# Designing a minibinder for an MmcQ/YjbR family protein

How can a small helical protein cover a surface where positive charges sit beside exposed aromatic rings? This site on an MmcQ/YjbR family DNA-binding protein from an Acidobacteriota bacterium poses that problem. Every structure here, and every gain, loss or tie in binding, is computed rather than measured.

Target sequence: MGGSRFHEPMGGCSGRRALRHTAYQAGLTTRHGEVQDLLRDLPGILEKPLWGGLTYRYRDRVVFVLTRRARSILLEMKLTEFEADAALRLPGVRPHSFTRLARTGWIGLSITATTPLSRVSDLVDRSYELRVESSSPI

Starting binder, 85 residues: MPKTPEEIVEEILRDIFASDENARRRLDGDDRGYVLELLIKILSLPPPEAEARLRETIDFVEDMGMRERSARALYRRMMEQIERQ

Folding the sequences together gives this model.
Amino acid sequence: MGGSRFHEPMGGCSGRRALRHTAYQAGLTTRHGEVQDLLRDLPGILEKPLWGGLTYRYRDRVVFVLTRRARSILLEMKLTEFEADAALRLPGVRPHSFTRLARTGWIGLSITATTPLSRVSDLVDRSYELRVESSSPI
Amino acid sequence: MPKTPEEIVEEILRDIFASDENARRRLDGDDRGYVLELLIKILSLPPPEAEARLRETIDFVEDMGMRERSARALYRRMMEQIERQ
């Protein structure tokens, strides 16, 4: 009477959710690599691991930190205090989780597979420009 | 009255920076704050994980210009705190 269990689709509700989760994680992995490439292409940048993430250093100063989270990518960077305050209005931008860094203009940008790369590159370029200027010996 | 993890780490770093001027200059401002927060976090970790994270942090501070002798002293003092857990 109840032999239909053998013919049920392999991709029932939990299987379909697992497939969507896997596709999301693949998209997030692709986005992580795209952000890494963006950062690696900046002149004078040295990428080094630290704890479960990646630091990006310019003249021995940490200028970016990139961390893969379960459902997002966190990119930490410094802006001027004024620009950091303005950037908080953008989607995915929040003060740095370390309060002493947030006070000096550090922000976190939460990046998902759908976050426009242009938003990432615009903030990265501005932060990089600031950090290069402050590190210049001349 | 027992010291907080923050007080412990601040005292350790103050002692190190008193004898390592290059580290003091290179790990100033935001970089010092970042290292401080990492070291405080280490004291909240189970000892095996704490030691692994400490080794990474020692490599980081040496890359930032802390002298090898100072980095060894930092490692030793932090391990003393980790082992008291």

Substitutions are always in the binder. Each variant is compared with the template, the best design up to that point, which stays in place unless a variant improves on it.

## Glu37Asp and Glu56Val

Glu37, in helix 3, packs against target Phe98 and pairs with target Arg100. Glu56, in helix 4, rests on target Trp51 and hydrogen-bonds to its backbone. Is it true that these substitutions would impair recognition?

True: predicted recognition suffers greatly, and no reliable complex emerges. Valine cannot make the glutamate's hydrogen bond, but either substitution could be responsible.

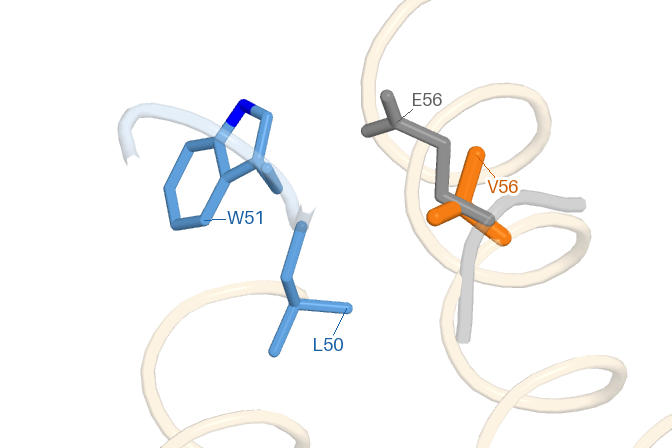
Glu56Val beside target Leu50 and Trp51, with the old side chain gray, the new one orange and target residues blue. These views use one predicted model apiece and draw its polar contacts as dashes; the text follows the consensus of the predictions, so the two can differ.

## Arg26Asn and Phe60Trp

Arg26, in helix 2, pairs with target Asp60, while Phe60, in helix 4, lies against target Leu50, Arg57 and Val62. Will this variant engage the target more strongly?

No, about as strongly in the model. Asn26 makes no lasting contact, and Trp60 keeps the same partners. The salt bridge may be dispensable, unless the larger ring compensates.

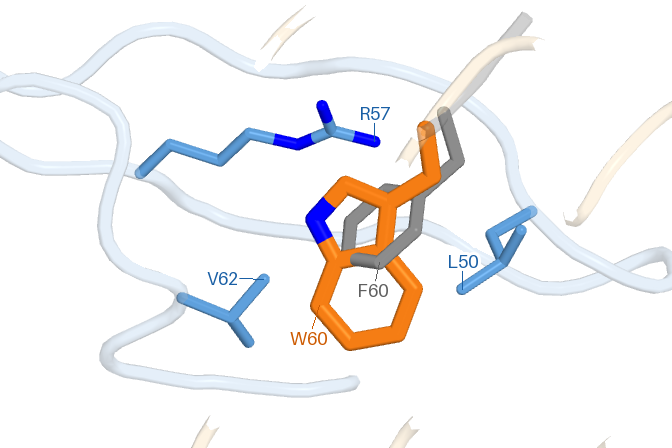
Phe60Trp with target Leu50, Arg57 and Val62.

## Leu36Asp, Arg53Ile and Asp63Lys

Leu36 grazes target Arg100, Arg53 lies on target Trp51, and Asp63 pairs with target Lys48 and Arg57. Do these substitutions make the binder less effective?

Yes, it is predicted to be less effective. Asp36 gains a salt bridge to Arg100, but Ile53 leaves Trp51 and Lys63 puts a positive charge near Lys48. Repulsion and lost packing probably outweigh the gain.

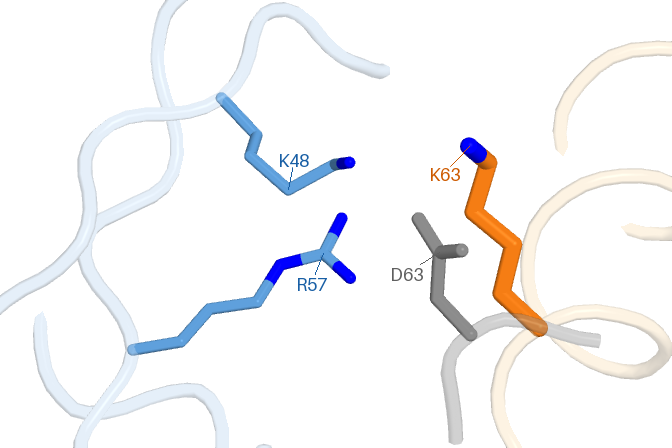
Asp63Lys with target Lys48 and Arg57.

## Glu10Ile and Leu38Asp

Glu10, in helix 1, only brushes target Arg100, and Leu38 packs against target Trp51. Which way does binding move?

Downward, by prediction. Ile10 stays peripheral, while Asp38 touches and hydrogen-bonds to Trp51. Placing a carboxylate against the ring may cost more in shed water than the bond repays.

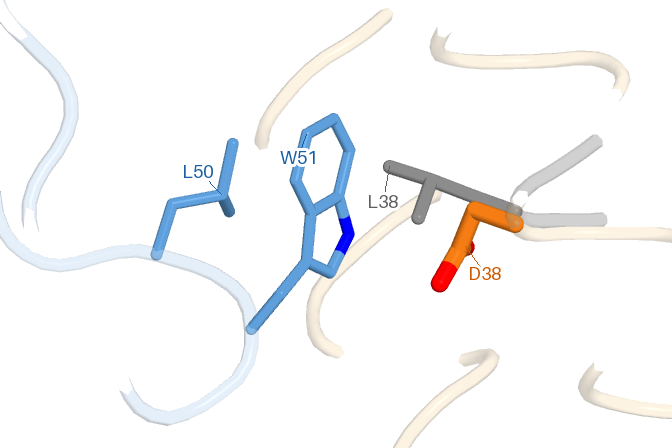
Leu38Asp with target Leu50 and Trp51.

## Asp31Gln, Leu45Ile and Arg53Leu

Asp31 forms a salt bridge with target Arg61. Loop residue Leu45 skims target Trp51, where Arg53 also rests. What is the consequence for binding?

Predicted binding is reduced. Gln31 trades the bridge for a hydrogen bond to the backbone of target Val62. Leu53 keeps touching Trp51, but the binder's Lys41, Ile42 and Ile45 do not, so poorer coverage of the ring may contribute.

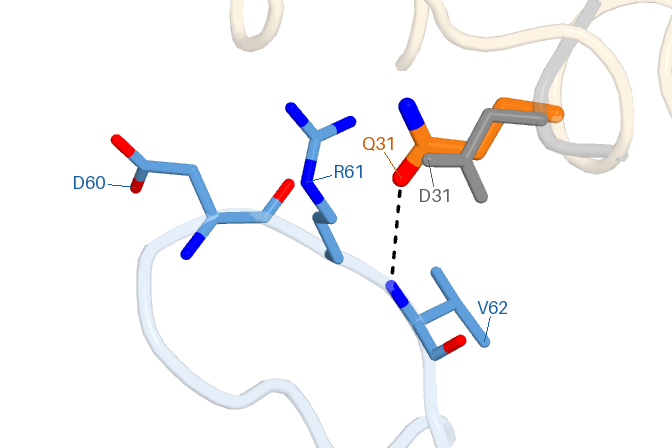
Asp31Gln with target Asp60, Arg61 and Val62.

## Asp31His and Lys41Arg

Asp31 pairs with target Arg61, and Lys41 lies along target Trp51. How would these substitutions change the interaction?

They are expected to weaken it. His31 packs and hydrogen-bonds at target Arg61 and Val62, while Arg41 stays on Trp51. Added contacts are no guarantee, and these do not clearly explain the decline.

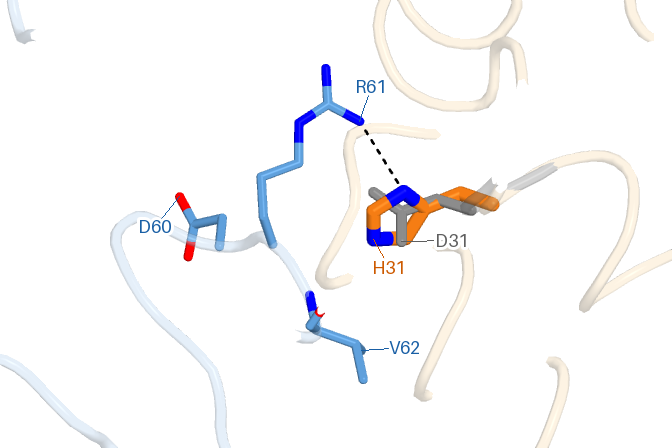
Asp31His with target Asp60, Arg61 and Val62.

## Lys41Asp, Phe60Tyr and Asp63Asn

Lys41 covers target Trp51, Phe60 meets target Leu50, Arg57 and Val62, and Asp63 pairs with target Lys48 and Arg57. Would it be fair to expect impaired recognition?

Yes, the predicted impairment is severe, with no dependable binding arrangement. Losing both a long side chain over the ring and an acid beside the basic pair is a plausible cause.

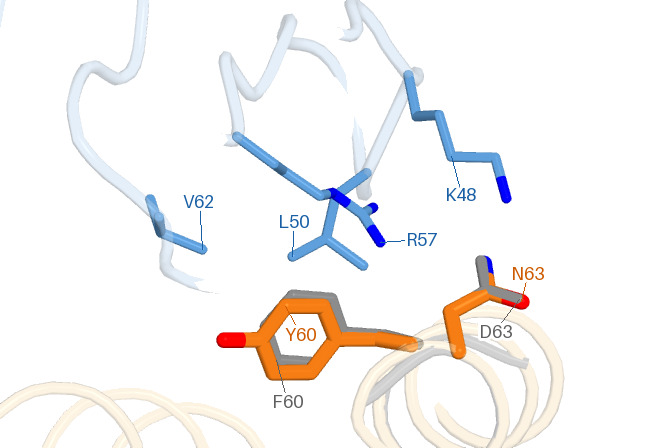
Asp63Asn and Phe60Tyr laid onto the template's pose, with target Lys48, Leu50, Arg57 and Val62.

## Asp30Val and Leu45Met

Asp30, in helix 3, pairs with target Lys78 and hydrogen-bonds to target Thr104 and Trp106. Leu45 hardly reaches target Trp51. Will the binder hold on more strongly?

No, far less strongly in the prediction. Met45 now packs on Trp51, but Val30 merely rests against Lys78 and Trp106. Losing the aspartate's polar network is the likelier cause.

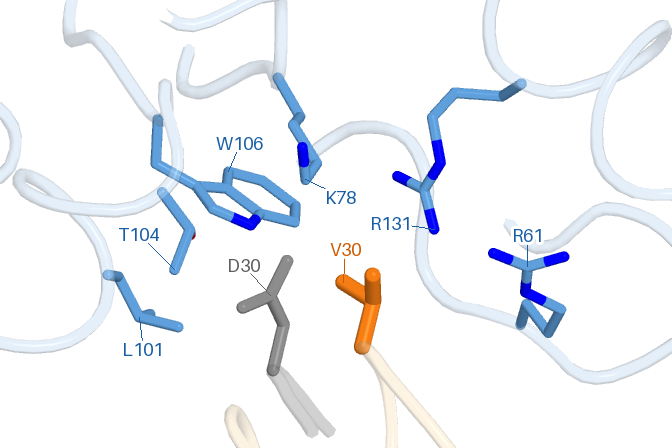
Asp30Val with target Lys78, Thr104, Trp106 and neighbors.

## Tyr34Leu and Glu37Ala

Tyr34 lies against target Leu50, Phe98 and Leu101. Glu37 touches target Phe98 and pairs with target Arg100. Is this binder less effective?

No, it is predicted to be more effective, and it becomes the template. Leu34 packs on target Val62, Ala37 keeps Phe98, and the binder's Glu10 takes up a bridge to Arg100. Smaller side chains may let helix 3 settle better.

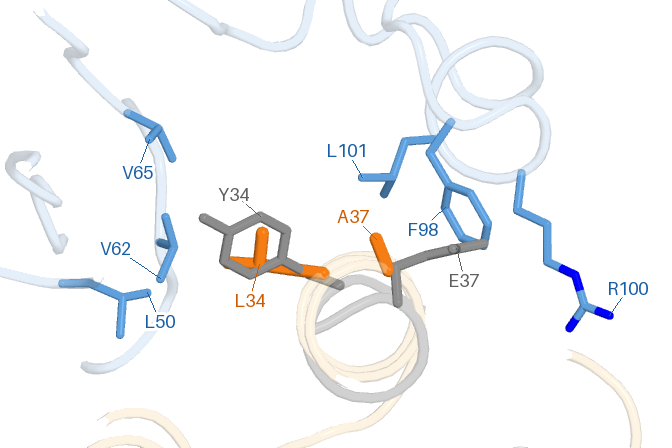
Tyr34Leu and Glu37Ala with target Leu50, Val62, Phe98, Arg100 and Leu101.

## Asn22Gln, Gly33Leu and Phe60Leu

Asn22 has no stable target partner, Gly33 is just within reach of target Phe98 and Leu101, and Phe60 packs on target Leu50, Arg57 and Val62. In which direction does binding go?

Upward, the model says, and all three substitutions enter the template. Leu33 packs against target Arg100 and Leu101, Leu60 only grazes its neighbors, and Gln22 remains unengaged. Leucine may fill space that glycine left empty and stabilize the helix, though its share is not isolated.

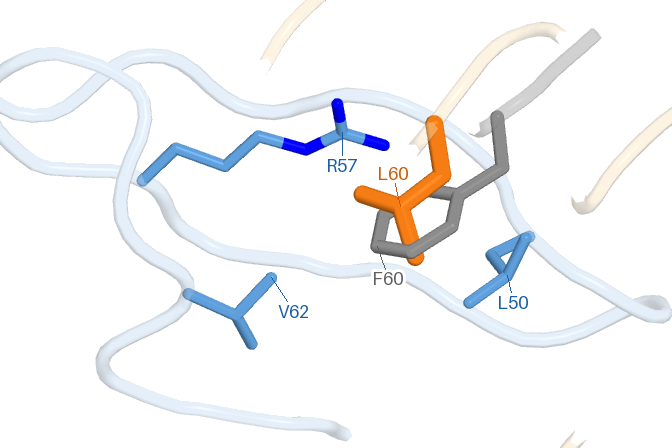
Phe60Leu with target Leu50, Arg57 and Val62.

## Arg53Pro, Glu56Ile and Asp63Glu

Arg53 and Glu56 both pack and hydrogen-bond at target Trp51, and Asp63 pairs with target Lys48 and Arg57. What follows for binding?

Predicted binding is greatly reduced. Glu63 retains its salt bridges, but Ile56 shifts to target Leu50, and hydrogen bonds to Trp51 from binder positions 53, 56 and 57 disappear. Their loss is a likely cause, and proline may also distort helix 4.

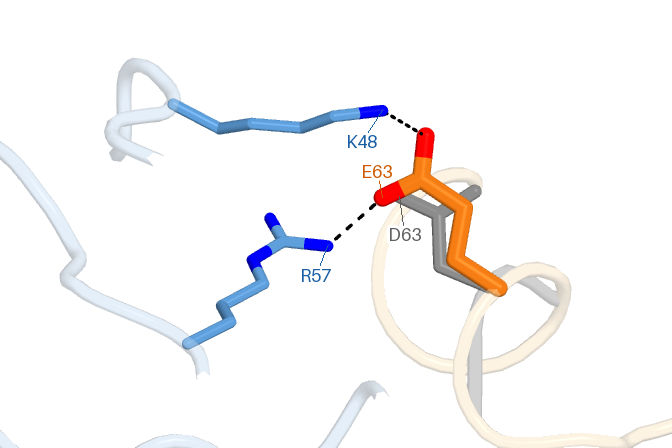
Asp63Glu with target Lys48 and Arg57.

## Asp31Trp, Ile40Val and Glu56Phe

Asp31 now pairs with target Arg61 and Arg131, Ile40 touches target Phe98, and Glu56 holds the backbone of target Trp51. How would the interaction change?

It is predicted to weaken sharply, leaving no trustworthy pose. Tryptophan may crowd position 31, and position 56 again loses its polar group.

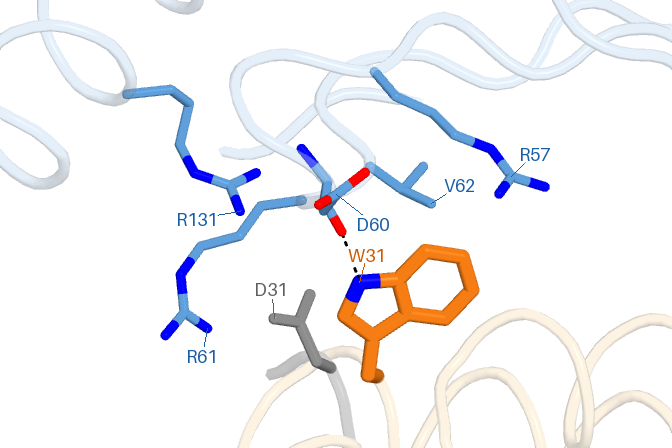
Asp31Trp with target Arg61, Val62, Arg131 and neighbors.

## Glu10Ile, Leu36Phe and Ala37Ser

Glu10 pairs with target Arg100, while Leu36 and Ala37 rest on target Phe98. Is it true that recognition would suffer?

Not true; predicted recognition stays steady. Ile10 gives up the bridge, Phe36 reaches both Phe98 and Arg100, and Ser37 keeps Phe98. New packing may offset the lost charge pair.

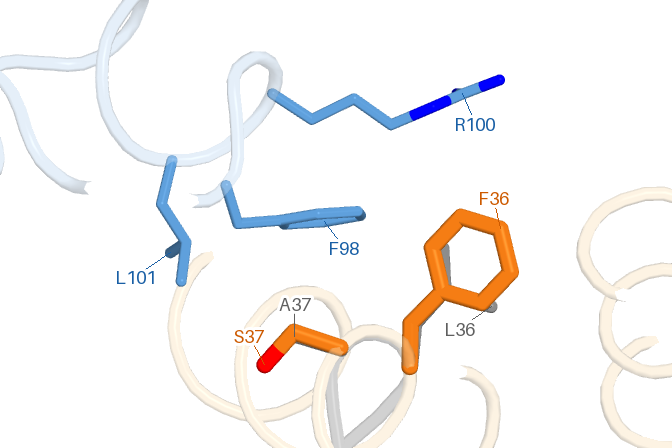
Leu36Phe and Ala37Ser with target Phe98, Arg100 and Leu101.

## Glu6Ser and Lys41Arg

Glu6 pairs with target Arg100, and Lys41 lies on target Trp51. Will engagement be stronger?

No, it is computed to be about the same. Ser6 loses contact and Arg41 stays on the ring. The binder's Glu10 still pairs with Arg100, perhaps making Glu6 redundant.

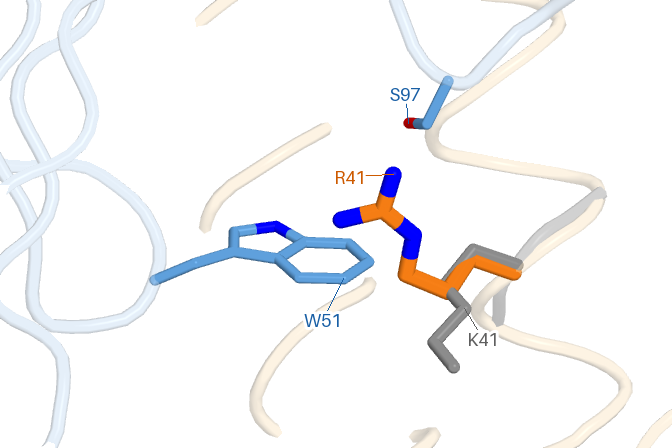
Lys41Arg with target Trp51 and Ser97.

## Asp31Ser, Lys41Arg and Arg53Lys

Asp31 bridges target Arg61 and Arg131. Lys41 and Arg53 both lie on target Trp51. Does the binder become less effective?

No, more effective by prediction, and this variant becomes the template. Arg41 and Lys53 preserve the Trp51 contacts, while Ser31 scarcely meets Arg61. The contacts do not explain the gain. Since glutamine, histidine and tryptophan appeared in poorer variants, position 31 may prefer smallness to charge.

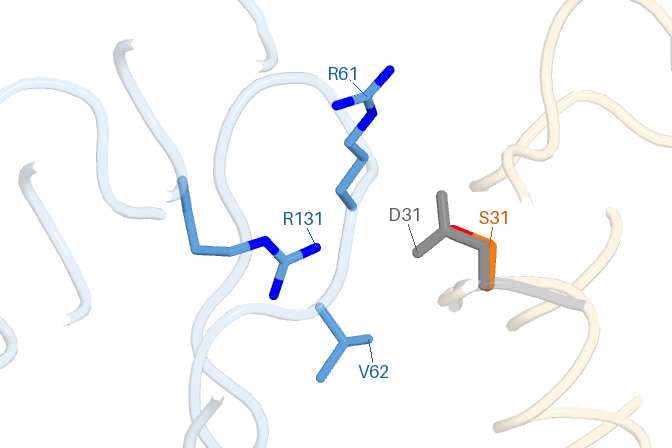
Asp31Ser with target Arg61, Val62 and Arg131.

## Ile42Trp and Asp63Ala

Ile42 packs against target Trp51, and Asp63 pairs with target Lys48 and Arg57. Where does binding move?

Steeply downward in the model. Ala63 stays close but forms no salt bridges, and the binder's Leu38, Arg41 and Trp42 are all off Trp51. Disrupting both patches probably explains the drop.

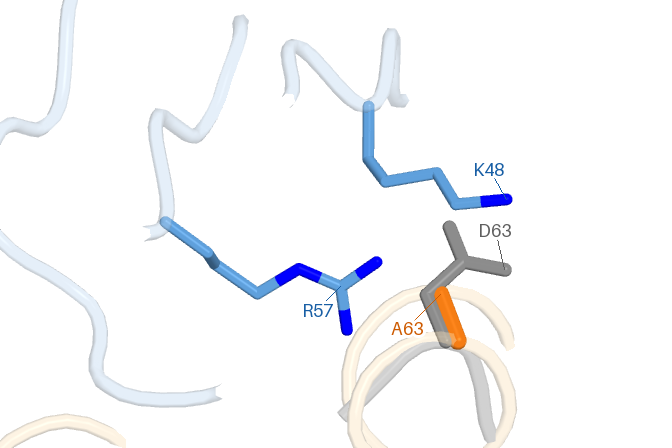
Asp63Ala with target Lys48 and Arg57, the old binder laid onto the new pose.

## Arg26Glu, Arg41Trp and Lys53Tyr

Arg26 pairs with target Asp60, while Arg41 and Lys53 flank target Trp51. What is the net effect on binding?

Predicted binding is much reduced. Both new rings touch Trp51, but Glu26 loses the salt bridge, and the binder's Asp30 loses its hydrogen bonds to target Thr104 and Trp106. Added bulk or the reversed charge may shift the binder.

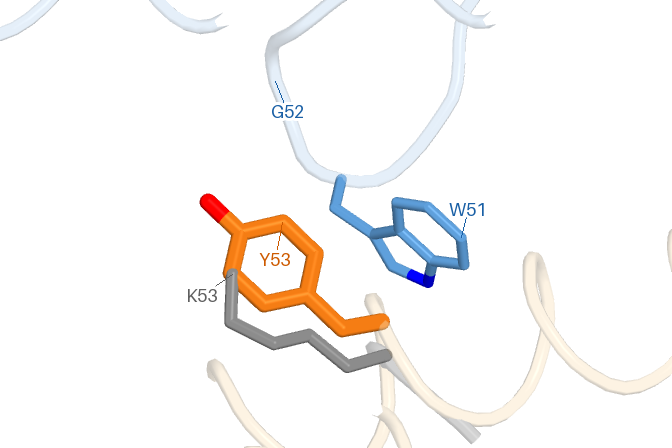
Lys53Tyr with target Trp51 and Gly52.

## Glu10Asp, Ile40Ala and Ile42Ala

Glu10 pairs with target Arg100, Ile40 packs on target Phe98, and Ile42 on target Trp51. How would shortening all three affect the interaction?

It is expected to weaken. Asp10 keeps the bridge and Ala42 still touches Trp51, but Ala40 no longer reaches Phe98. Thinner hydrophobic cover is a likely cause.

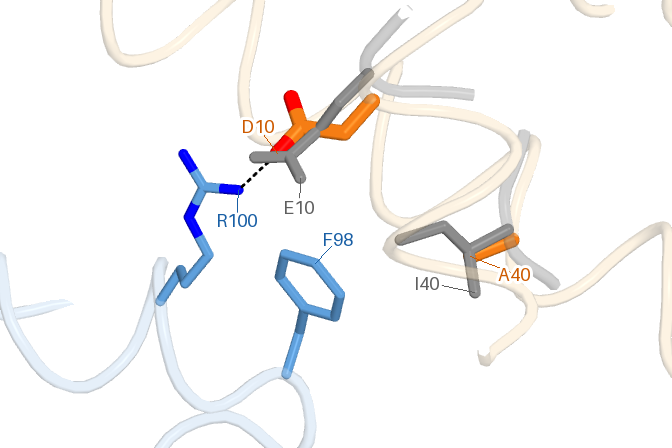
Glu10Asp and Ile40Ala with target Phe98 and Arg100.

## What this target wants from a binder

The best design carries Asn22Gln, Asp31Ser, Gly33Leu, Tyr34Leu, Glu37Ala, Lys41Arg, Arg53Lys and Phe60Leu. It is predicted to bind far better than the start, with a confidently modelled interface.

Final sequence: MPKTPEEIVEEILRDIFASDEQARRRLDGDSRLLVLALLIRILSLPPPEAEAKLRETIDLVEDMGMRERSARALYRRMMEQIERQ

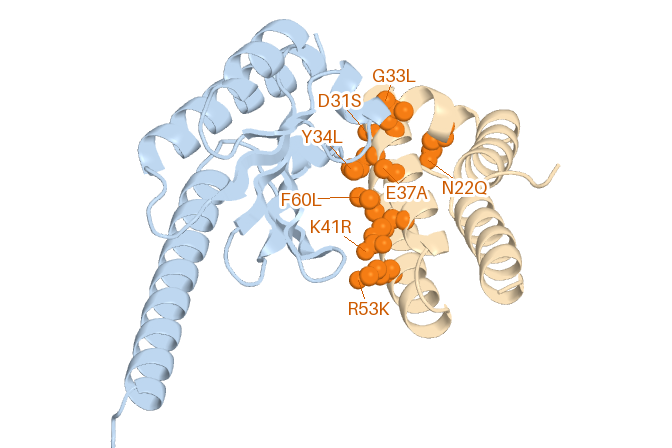
The final complex, target pale blue and binder pale orange, with side chains that differ from the start as orange spheres.

Substitutions were tested in groups, so preferences at single positions are inferences. The predictions favor enclosing target Trp51 with binder Leu38, Ile42 and long basic side chains at 41 and 53, with hydrogen bonds from Glu56 and Thr57. They favor Asp30 at target Lys78, Thr104 and Trp106, and Asp63 at target Lys48 and Arg57. Every variant that replaces Asp30, Glu56 or Asp63 fares worse.

Along helix 3, they favor leucine at 33 and 34, small residues at 31 and 37, and hydrophobic cover for target Phe98 from 36 and 40. The outer salt bridges from binder positions 6, 10 and 26 appear more negotiable. They disfavor acids at 38 and 41, large aromatics at 31, 41, 42 and 53, and a positive charge at 63.